Designing a Minibinder Against a BlaI/MecI/CopY Family Transcriptional Regulator

The target is a BlaI/MecI/CopY family transcriptional regulator from Bacillota, a family of DNA-binding repressors. Its site poses a mixed chemical problem. Strand residues Val63 to Gln68, with Tyr73, offer a largely nonpolar surface with exposed backbone. Around it lie acidic Glu25 and Glu62, the thioether of Met78, and a polar patch at Ser82 and Asn85. A binder must satisfy all of these at once.

Target: MKNSKPRYFRLTKSENEIMELMWKEGHPLSRSEIIELTPERTWKPSSIHILLNSMLDKNAIEVAGFVQSTKNYARTFMPCVSADNYAVMQIKNSPVFTQQSVPNLLSALVEDVTAPAILDQLEQIVQSRKQELA

The starting design is a 91-residue helical minibinder. Its helix 2 faces the acidic and polar groups, while helices 3 and 4 cover the strands.

Starting design: DLSSLPDREAAKALLRRARAVYRANGGGKPSKAQIREAWAPRRELRERSDDRLLFQRYSFRLHRLLYLGLGAEDEEENEEEDDALIARFAQ

The two are predicted to dock like this:
């Protein structure tokens, strides 16, 4: 069965700060770790529960496990989507996005790519897709 | 390699790989780099899958292994135990 695409969501500014931290750290984080690792945060630490619940509700993050703190257990969280796929999600959700947008966006993205290996990878991606449709 | 496996088999293979790394460390705490490396394939596989429960089970097992050293010698998963922990903590 083909995987269903995730439902569209958009992160608020504060939620994006938390997501960027999670993408950077590359492992599950607890609420206290999120607060500790964002000393320059623009949101109040008292809002962390509301922010994480919103991100859970929109399926941006999920519970990955738990750790013992003092007398209780604290949940840890990680993203459901990579930073790259989140960016693509925003692009594809635009009401003006069409299949014709793809070559235009690709042209804009590759104009700064100089590494031949990356260009070879892009060529192979296109060829593989063409073969799938033949 | 793991990209060609069904989601359930890929998750089992990743857990076996993580156990092997943990045992090779002699039961010592994995480094930050090893932790990040262990979680990277789970992020990739999660994006291709709509089986949220499978990847929560895997995440809970991986988490207990890497941070608590639990399950390093397990050869089978206990899905009832996993589901009970998920029900307790993931809601």
């Amino acid at each position: 069965m083909k995987n269903s695409k995730p439902r569209y969501f958009r992160l608020t500014k504060s939620e994006n700060e938390i997501m960027e931290l999670m993408w950077k750290e590359g492992h599950p984080l607890s609420r206290s770790e999120i607060i500790e690792l964002t000393p320059e945060r623009t949101w109040k630490p008292s809002s962390i529960h509301i922010l994480l619940n919103s991100m859970l509700d929109k399926n941006a993050i999920e519970v990955a496990g738990f750790v013992q703190s003092t007398k209780n257990y604290a949940r840890t969280f990680m993203p459901c989507v990579s930073a790259d796929n989140y960016a693509v999600m925003q692009i594809k959700n635009s009401p003006v996005f069409t299949q014709q947008s793809v070559p235009n966006l690709l042209s804009a993205l590759v104009e700064d790519v100089t590494a031949p290996a990356i260009l070879d990878q892009l060529e192979q991606i296109v060829q593989s897709r063409k073969q799938e449709l033949a | 390699d793991l990209s060609s496996l069904p989601d359930r088999e890929a998750a089992k293979a990743l857990l076996r790989r993580a156990r092997a790394v943990y045992r090779a460390n002699g039961g010592g705490k994995p480094s930050k780099a090893q932790i990040r490396e262990a979680w990277a394939p789970r992020r990739e596989l999660r994006e291709r899958s709509d089986d949220r429960l499978l990847f929560q089970r895997y995440s809970f097992r991986l988490h207990r292994l890497l941070y608590l050293g639990l399950g390093a010698e397990d050869e089978e998963e206990n899905e009832e135990e996993d589901d009970a922990l998920i029900a307790r903590f993931a809601q």

Every structure and every outcome below comes from a computational model, and none has been tested in the laboratory. Each candidate modifies the running best, and replaces it only if predicted to bind better.

1. The first candidate is p.Arg46Lys + p.Arg48Tyr + p.Arg52Lys + p.Tyr67Phe. On helix 2 of the binder, Arg46 forms a salt bridge with target Glu62, while Arg48 has no steady contact. On helix 3, Arg52 lightly touches Asn59 and Glu62, and Tyr67 grazes His27 and Pro28. The variant looks like a far worse binder than the running best, by prediction. The model settles on no reliable placement for the new side chains. Lysine keeps the positive charge at 46 and 52, so loss of charge there cannot be the explanation, and the contacts offer no other.

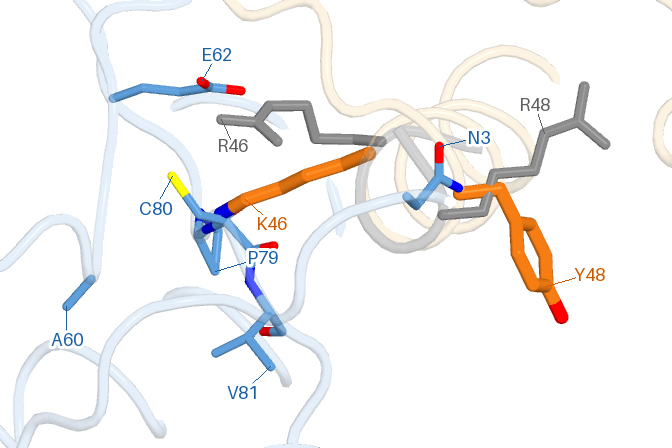
The replacements p.Arg46Lys and p.Arg48Tyr laid onto the earlier design's pose, with the old side chains gray, the new ones orange and target residues including Glu62 and Cys80 blue. These views use one predicted model apiece and draw its polar contacts as dashes; some don't hold up in repeat predictions, and the text doesn't count them.

2. Next comes p.Gln56Arg + p.Ser59Ala + p.Glu75Asp + p.Phe89Tyr. Gln56 brushes Val63 and Ser59 sits against Ala64, both from helix 3. Glu75 lies in a loop away from the target, and Phe89 on helix 4 covers Phe66 and Tyr73. If these replacements were made, binding to the target would probably be severely compromised. No trustworthy new contacts emerge. Tyrosine would bring a polar hydroxyl to a mostly nonpolar contact, a possible cost, though the four changes cannot be separated.

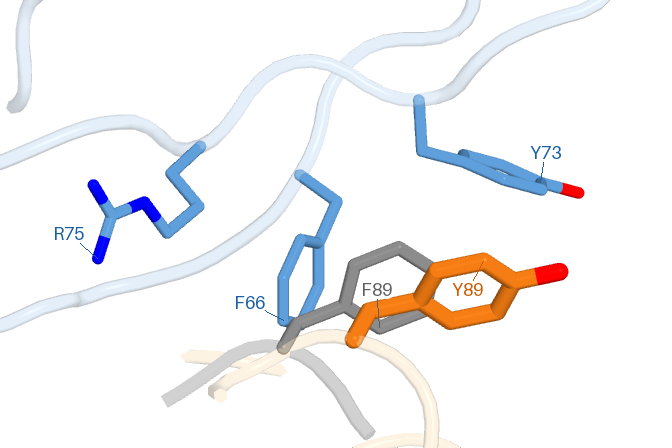
The replacement p.Phe89Tyr near target residues Phe66, Tyr73 and Arg75.

3. The candidate p.Ser3Phe + p.Ser59Ala + p.Leu68Phe changes a terminal loop residue with no contact, the helix 3 serine resting on Ala64, and a helix 3 leucine that has no steady contact. It was evaluated for its effect on binding to the target, and the predicted call is favorable. All three replacements enter the running best. Phe68 now meets Phe66, Val67, Gln68 and Tyr73, Ala59 keeps Ala64, and Phe3 stays clear of the target. Gln56 also gains a hydrogen bond to the backbone of Val63. The added aromatic surface at 68 plausibly helps, but the gain belongs to the set.

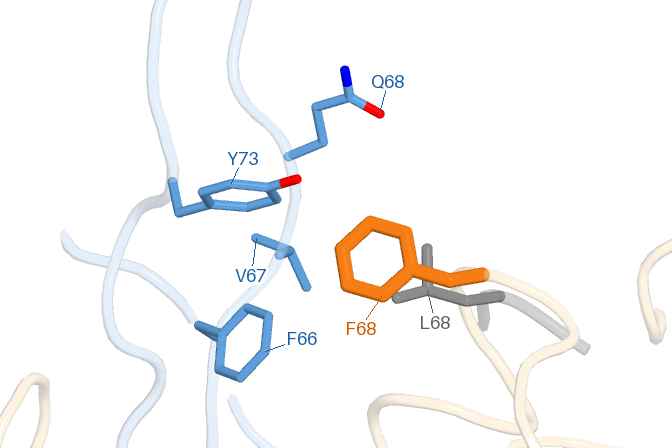
The replacement p.Leu68Phe near target residues Phe66, Val67, Gln68 and Tyr73.

4. Now p.Arg42Lys + p.Phe60Leu + p.Leu85Lys + p.Phe89Tyr is tried. Arg42 pairs with Glu62 and lies on Met78. Phe60 covers Val63 through Phe66 and shares a backbone-to-backbone hydrogen bond with Ala64. Leu85 touches Phe66, and Phe89 reaches Phe66, Tyr73 and Arg75. Our model estimated that this combination strongly diminished binding. The new side chains have no dependable positions. A charged lysine at 85 is probably a poor partner for Phe66, although any of the other changes could contribute.

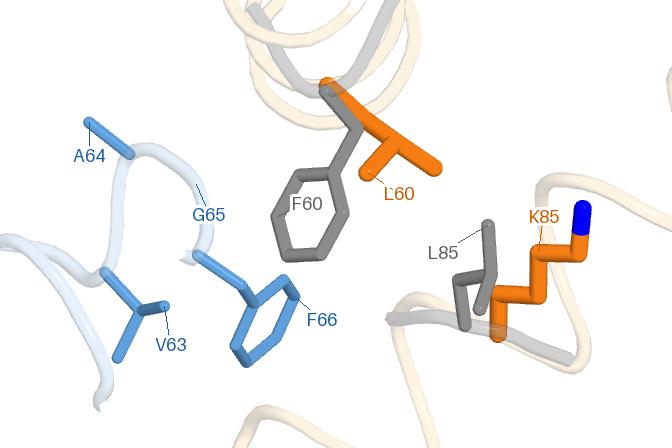
The replacements p.Phe60Leu and p.Leu85Lys near target residues Val63, Ala64, Gly65 and Phe66.

5. A single replacement follows, p.Lys32Glu, at the start of helix 2, where Lys32 rests against His27. Once this variant is considered, binding of the binder to the target is expected to decrease greatly relative to the running best. Glu32 is not confidently placed. The change reverses the side chain's charge on a helix that faces acidic Glu25 and Glu62, so electrostatic repulsion is a reasonable inference.

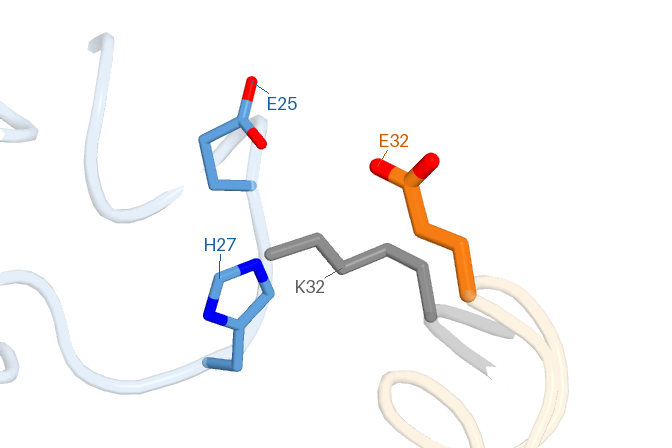
The replacement p.Lys32Glu near target residues Glu25 and His27.

6. The candidate p.Arg36Tyr + p.Glu47Asp + p.Leu85Met touches both ends of the helix 2 contact. Arg36 forms a salt bridge with Glu25 and hydrogen-bonds to its backbone. Glu47 hydrogen-bonds to Ser82 and Asn85 and lies against Val81, while Leu85 on helix 4 covers Phe66. This variant looks like a much worse binder than the running best, again by prediction. No firm contacts can be assigned to the new residues. Tyrosine has no positive charge to pair with Glu25, which may account for part of the loss.

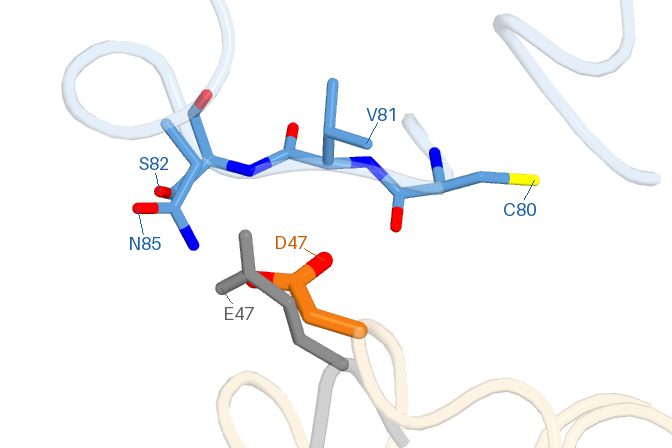
The replacement p.Glu47Asp laid onto the earlier design's pose, near target residues Cys80, Val81, Ser82 and Asn85.

7. Here p.His63Asn is made alone. His63, on helix 3, touches Pro28, Ala64 and Gly65, and hydrogen-bonds to Thr76 and to the backbone of Phe66. If p.His63Asn were made, binding to the target would probably be greatly improved. Asn63 joins the running best. It keeps the hydrogen bond to the Phe66 backbone and touches Gly65 and Phe66, but gives up Pro28 and Thr76. A smaller polar side chain may suit this spot better, yet the contact changes, which include losses elsewhere, do not account for so large a gain.

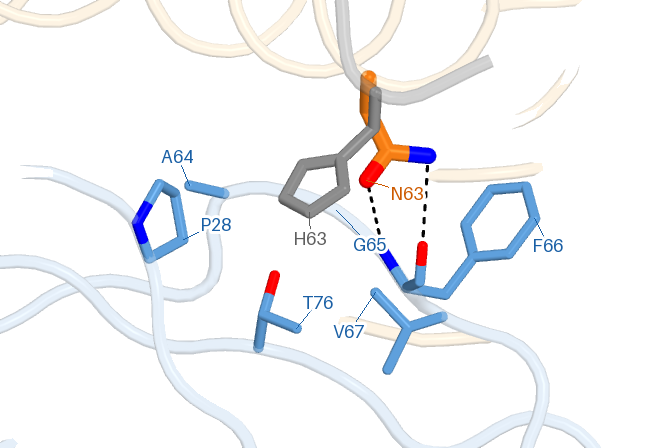
The replacement p.His63Asn near target residues including Pro28, Gly65, Phe66 and Thr76.

8. The candidate p.Arg43His + p.Glu47Asp + p.Gln56Asn alters Arg43, which lies on Met78, Glu47 with its hydrogen bonds to Ser82 and Asn85, and Gln56 with its hydrogen bond to the Val63 backbone. It was evaluated for its effect on binding to the target, and the predicted call is strongly unfavorable. The model gives no settled arrangement for the replacements. Aspartate and asparagine are each shorter than the residue they replace, so lost reach is a likely factor, shared in unknown proportion.

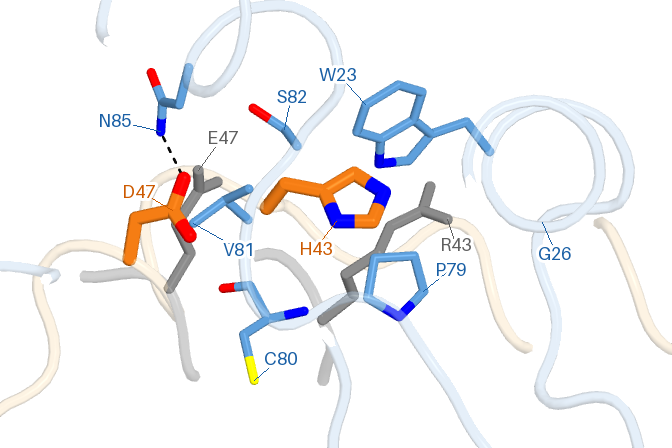
The replacements p.Glu47Asp and p.Arg43His near target residues including Pro79, Ser82 and Asn85.

9. Three helix 3 positions change in p.Ala59Ser + p.Arg64Tyr + p.Tyr67Phe. Ala59 sits on Ala64, Arg64 only skims Phe66, and Tyr67 makes light contact with His27, Pro28 and Val67. Our model estimated that this set sharply diminished binding. Where the new side chains would rest is uncertain. Serine occupied position 59 in the starting design, so it is not obviously at fault, and the contacts do not explain the result.

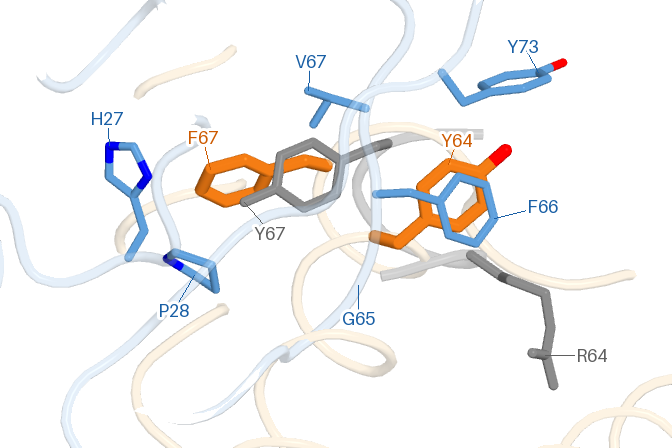
The replacements p.Tyr67Phe and p.Arg64Tyr laid onto the earlier design's pose, near target residues including His27, Phe66 and Tyr73.

10. The candidate p.Ala33Glu + p.Arg42Tyr + p.Asn63His + p.Phe89Leu restores histidine at 63, where Asn63 holds the Phe66 backbone. Ala33 has no steady contact, and Arg42 pairs with Glu62. Phe89 covers Phe66, Tyr73 and Arg75, with a hydrogen bond from its own backbone to Arg75. Once the variant is considered, binding is expected to decrease greatly relative to the running best. His63 regains Pro28 and Thr76 but loses the Phe66 backbone bond. Tyr42 hydrogen-bonds to Glu62 and keeps Met78. Leu89 retains only Phe66, and this loss of aromatic contact may contribute.

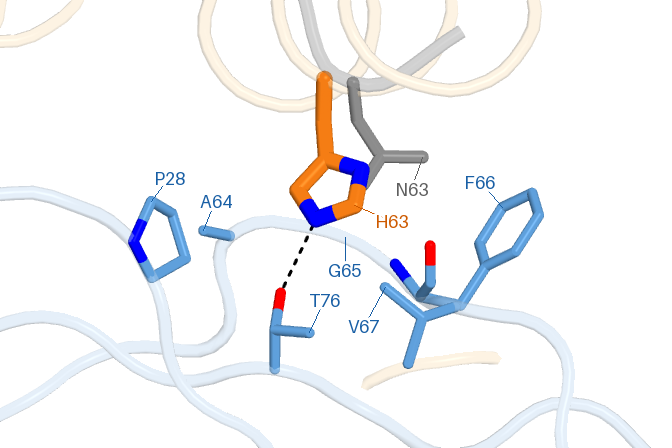
The replacement p.Asn63His near target residues including Pro28, Gly65, Phe66 and Thr76.

11. In p.Pro30Phe + p.Pro41Ile + p.Arg42Tyr + p.Arg43Ala, the two prolines have no steady contact with the target. Arg42 pairs with Glu62 and lies on Met78, which Arg43 also covers. The variant looks like a better binder than the running best, by prediction, and all four replacements are carried forward. Tyr42 hydrogen-bonds to Glu62 and stays on Met78, Ala43 just grazes Met78, and Phe30 and Ile41 remain off the target. Tyrosine's mix of polar and aromatic character fits both neighbors, but the contacts show no clear net gain and do not identify the source of the improvement.

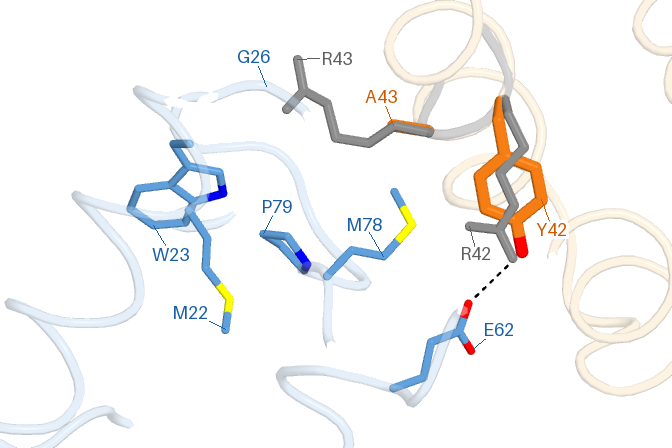
The replacements p.Arg42Tyr and p.Arg43Ala near target residues including Trp23, Glu62 and Met78.

12. The candidate p.Asp50Ser + p.Phe60Trp + p.Tyr67Phe + p.Leu85Phe changes Asp50, which skims Ser4, Phe60, which spans Val63 to Phe66, Tyr67, with light contacts to His27, Pro28 and Val67, and Leu85, on Phe66. If these replacements were made, binding would probably be badly compromised. Trp60 keeps only Phe66, while Phe67 meets Val67 and Phe85 stays on Phe66. Gln56 loses its hydrogen bond to the Val63 backbone. Tryptophan's greater bulk may disturb the strand contact, but this set cannot isolate it.

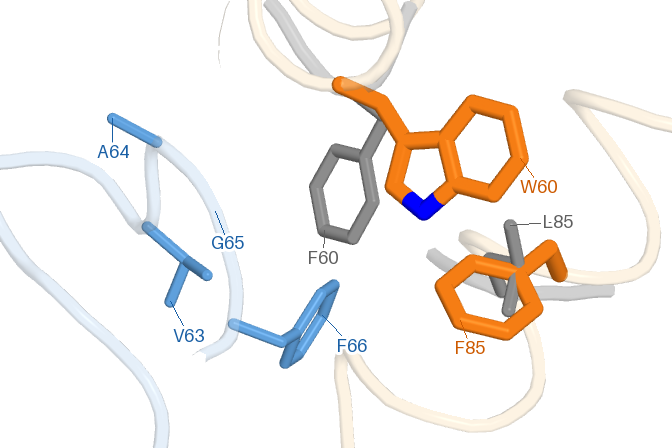
The replacements p.Phe60Trp and p.Leu85Phe near target residues Val63, Ala64, Gly65 and Phe66.

13. Next is p.Arg36Ser + p.Arg48Gln + p.Ala59Trp. Arg36 holds Glu25 through a salt bridge and a backbone hydrogen bond, Arg48 has no steady contact, and Ala59 rests on Ala64. The combination was evaluated for its effect on binding to the target, and the predicted call is strongly unfavorable. None of the new residues is reliably positioned. Uncharged serine cannot replace the salt bridge to Glu25, one probable cost alongside the much larger side chain at 59.

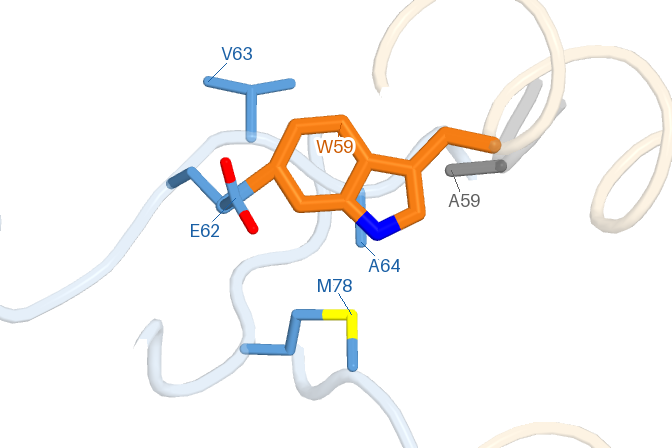
The replacement p.Ala59Trp near target residues Glu62, Val63, Ala64 and Met78.

14. The candidate p.Arg46His + p.Glu47Leu + p.Ser49Gln + p.Leu85Met changes Arg46, paired with Glu62, and Glu47, hydrogen-bonded to Ser82 and Asn85. Ser49 has no steady contact, and Leu85 covers Phe66. Our model estimated that the set greatly diminished binding. His46 still hydrogen-bonds to Glu62, and Met85 still meets Phe66. Leu47 touches Val81 and Ser82 but loses Asn85 and every hydrogen bond. A nonpolar side chain cannot serve that polar patch, a likely contributor.

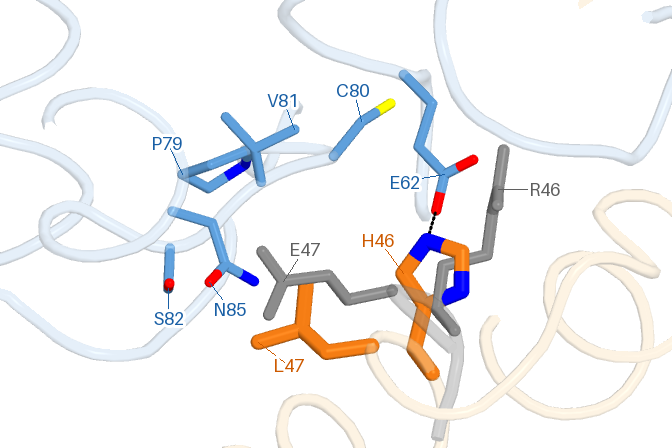
The replacements p.Glu47Leu and p.Arg46His near target residues including Glu62, Ser82 and Asn85.

15. Now p.Arg48Lys + p.Gln56Arg + p.Glu76Asp + p.Phe89Lys is considered. Arg48 and Glu76 have no steady contact, Gln56 holds the Val63 backbone, and Phe89 covers Phe66, Tyr73 and Arg75. Once the variant is considered, binding is expected to decrease greatly relative to the running best. Lys89 finds no steady partner, Arg56 only brushes Val63, and Lys48 only brushes Lys2. Leu85 and Ala90 also lose their contacts. Replacing an aromatic ring with a charged chain probably weakens helix 4's hold, though Gln56 changes too.

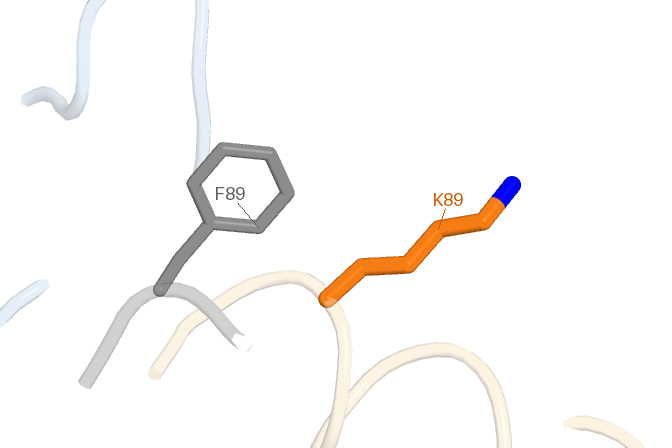
The replacement p.Phe89Lys, with the old binder laid onto the new pose and no target residue close enough to be drawn.

16. The single replacement p.Ala90Arg falls near the end of helix 4, where Ala90 touches Val63. The variant looks like neither a better nor a worse binder than the running best, by prediction, so the running best stays. Arg90 loses Val63 but hydrogen-bonds to Arg75 through its own backbone. One modest contact is exchanged for another, consistent with the level result.

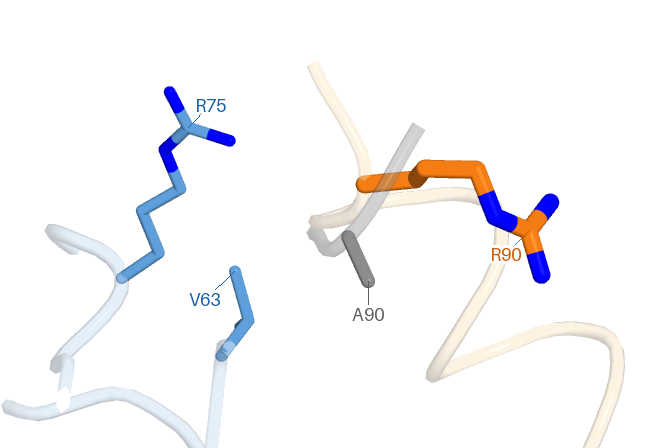
The replacement p.Ala90Arg near target residues Val63 and Arg75.

17. The candidate p.Arg36Lys + p.Ala59Arg + p.Asn63His revisits three positions: Arg36, bound to Glu25, Ala59, on Ala64, and Asn63, which touches Gly65 and hydrogen-bonds to the Phe66 backbone. If these replacements were made, binding would probably be severely compromised. Lys36 shifts to His27 and loses Glu25. Arg59 gains a salt bridge with Glu62, and His63 hydrogen-bonds to Thr76 but not to the Phe66 backbone. Tyr42 loses its hydrogen bond to Glu62, so Arg59 may compete for that acid rather than add to its binding.

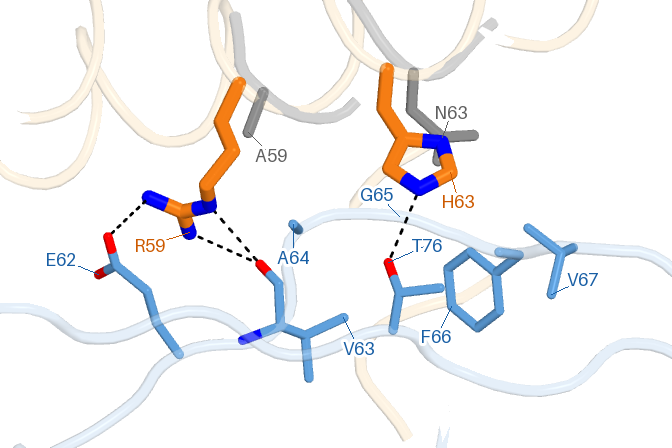
The replacements p.Asn63His and p.Ala59Arg near target residues including Glu62, Ala64, Phe66 and Thr76.

18. Position 89 is tested alone in p.Phe89Asp, which removes the ring covering Phe66, Tyr73 and Arg75. It was evaluated for its effect on binding to the target, and the predicted call is unfavorable. Asp89 has no steady contact, and Leu85 and Ala90 lose theirs. A small, charged side chain cannot supply the lost aromatic surface, the probable reason.

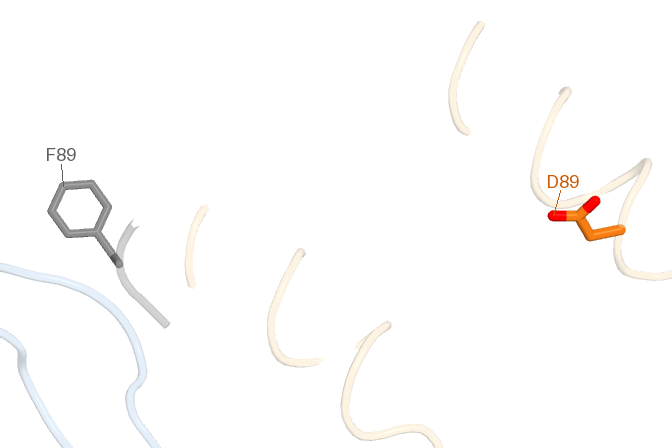
The replacement p.Phe89Asp, with the old binder laid onto the new pose and no target residue close enough to be drawn.

19. Last, p.Phe60Trp is made alone, at the helix 3 residue that spans Val63, Ala64, Gly65 and Phe66. Our model estimated that p.Phe60Trp strongly diminished binding. Trp60 keeps Gly65 and Phe66 but loses Val63 and Ala64, while Gln56 loses its bond to the Val63 backbone and Leu85 its contact with Phe66. The bulkier ring system probably fits this surface less well.

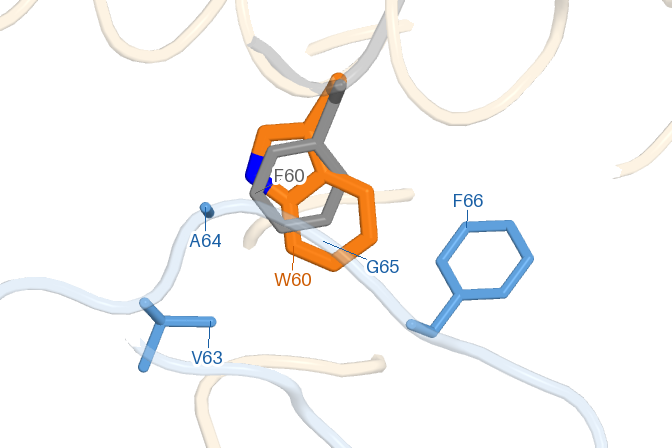
The replacement p.Phe60Trp near target residues Val63, Ala64, Gly65 and Phe66.

The overall best is therefore the candidate of paragraph 11, predicted to bind far better than the starting design. It carries p.Ser3Phe + p.Pro30Phe + p.Pro41Ile + p.Arg42Tyr + p.Arg43Ala + p.Ser59Ala + p.His63Asn + p.Leu68Phe.

Final design: DLFSLPDREAAKALLRRARAVYRANGGGKFSKAQIREAWAIYAELRERSDDRLLFQRYAFRLNRLLYFGLGAEDEEENEEEDDALIARFAQ

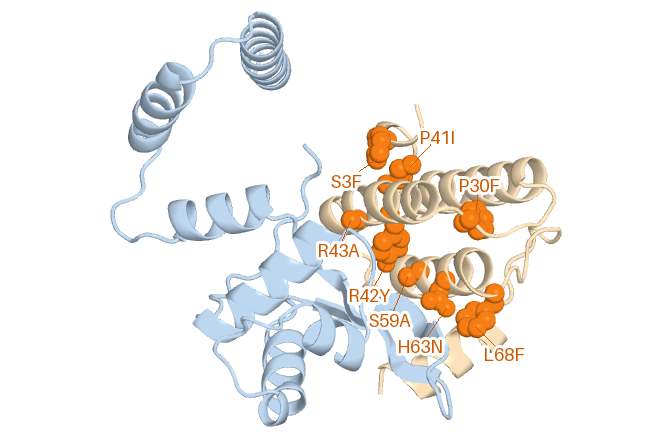
The whole final complex, with the target pale blue, the binder pale orange and the side chains that differ from the start shown as orange spheres.

What does this target want from a binder? Against the strand surface, the predictions favor phenylalanine at 60 and 89. Tryptophan at 60 and aspartate at 89 each fare worse alone. Phenylalanine at 68 and a small residue at 59 belong to a favorable set, without separate proof. Asparagine at 63 has the clearest support: it improves the prediction alone, and both sets that restore histidine do worse.

Along helix 2, the predictions favor keeping arginine at 36 for Glu25, arginine at 46 for Glu62, and glutamate at 47 for Ser82 and Asn85. Every set that alters them loses, though none isolates them. Tyrosine at 42 can serve Glu62 and Met78, but it appears in both a winning and a losing set. Position 90 tolerates arginine. The clearest things to avoid are a negative charge at 32, loss of the aromatic ring at 89, and extra bulk at 60. More contacts alone are no guarantee of a better predicted binder.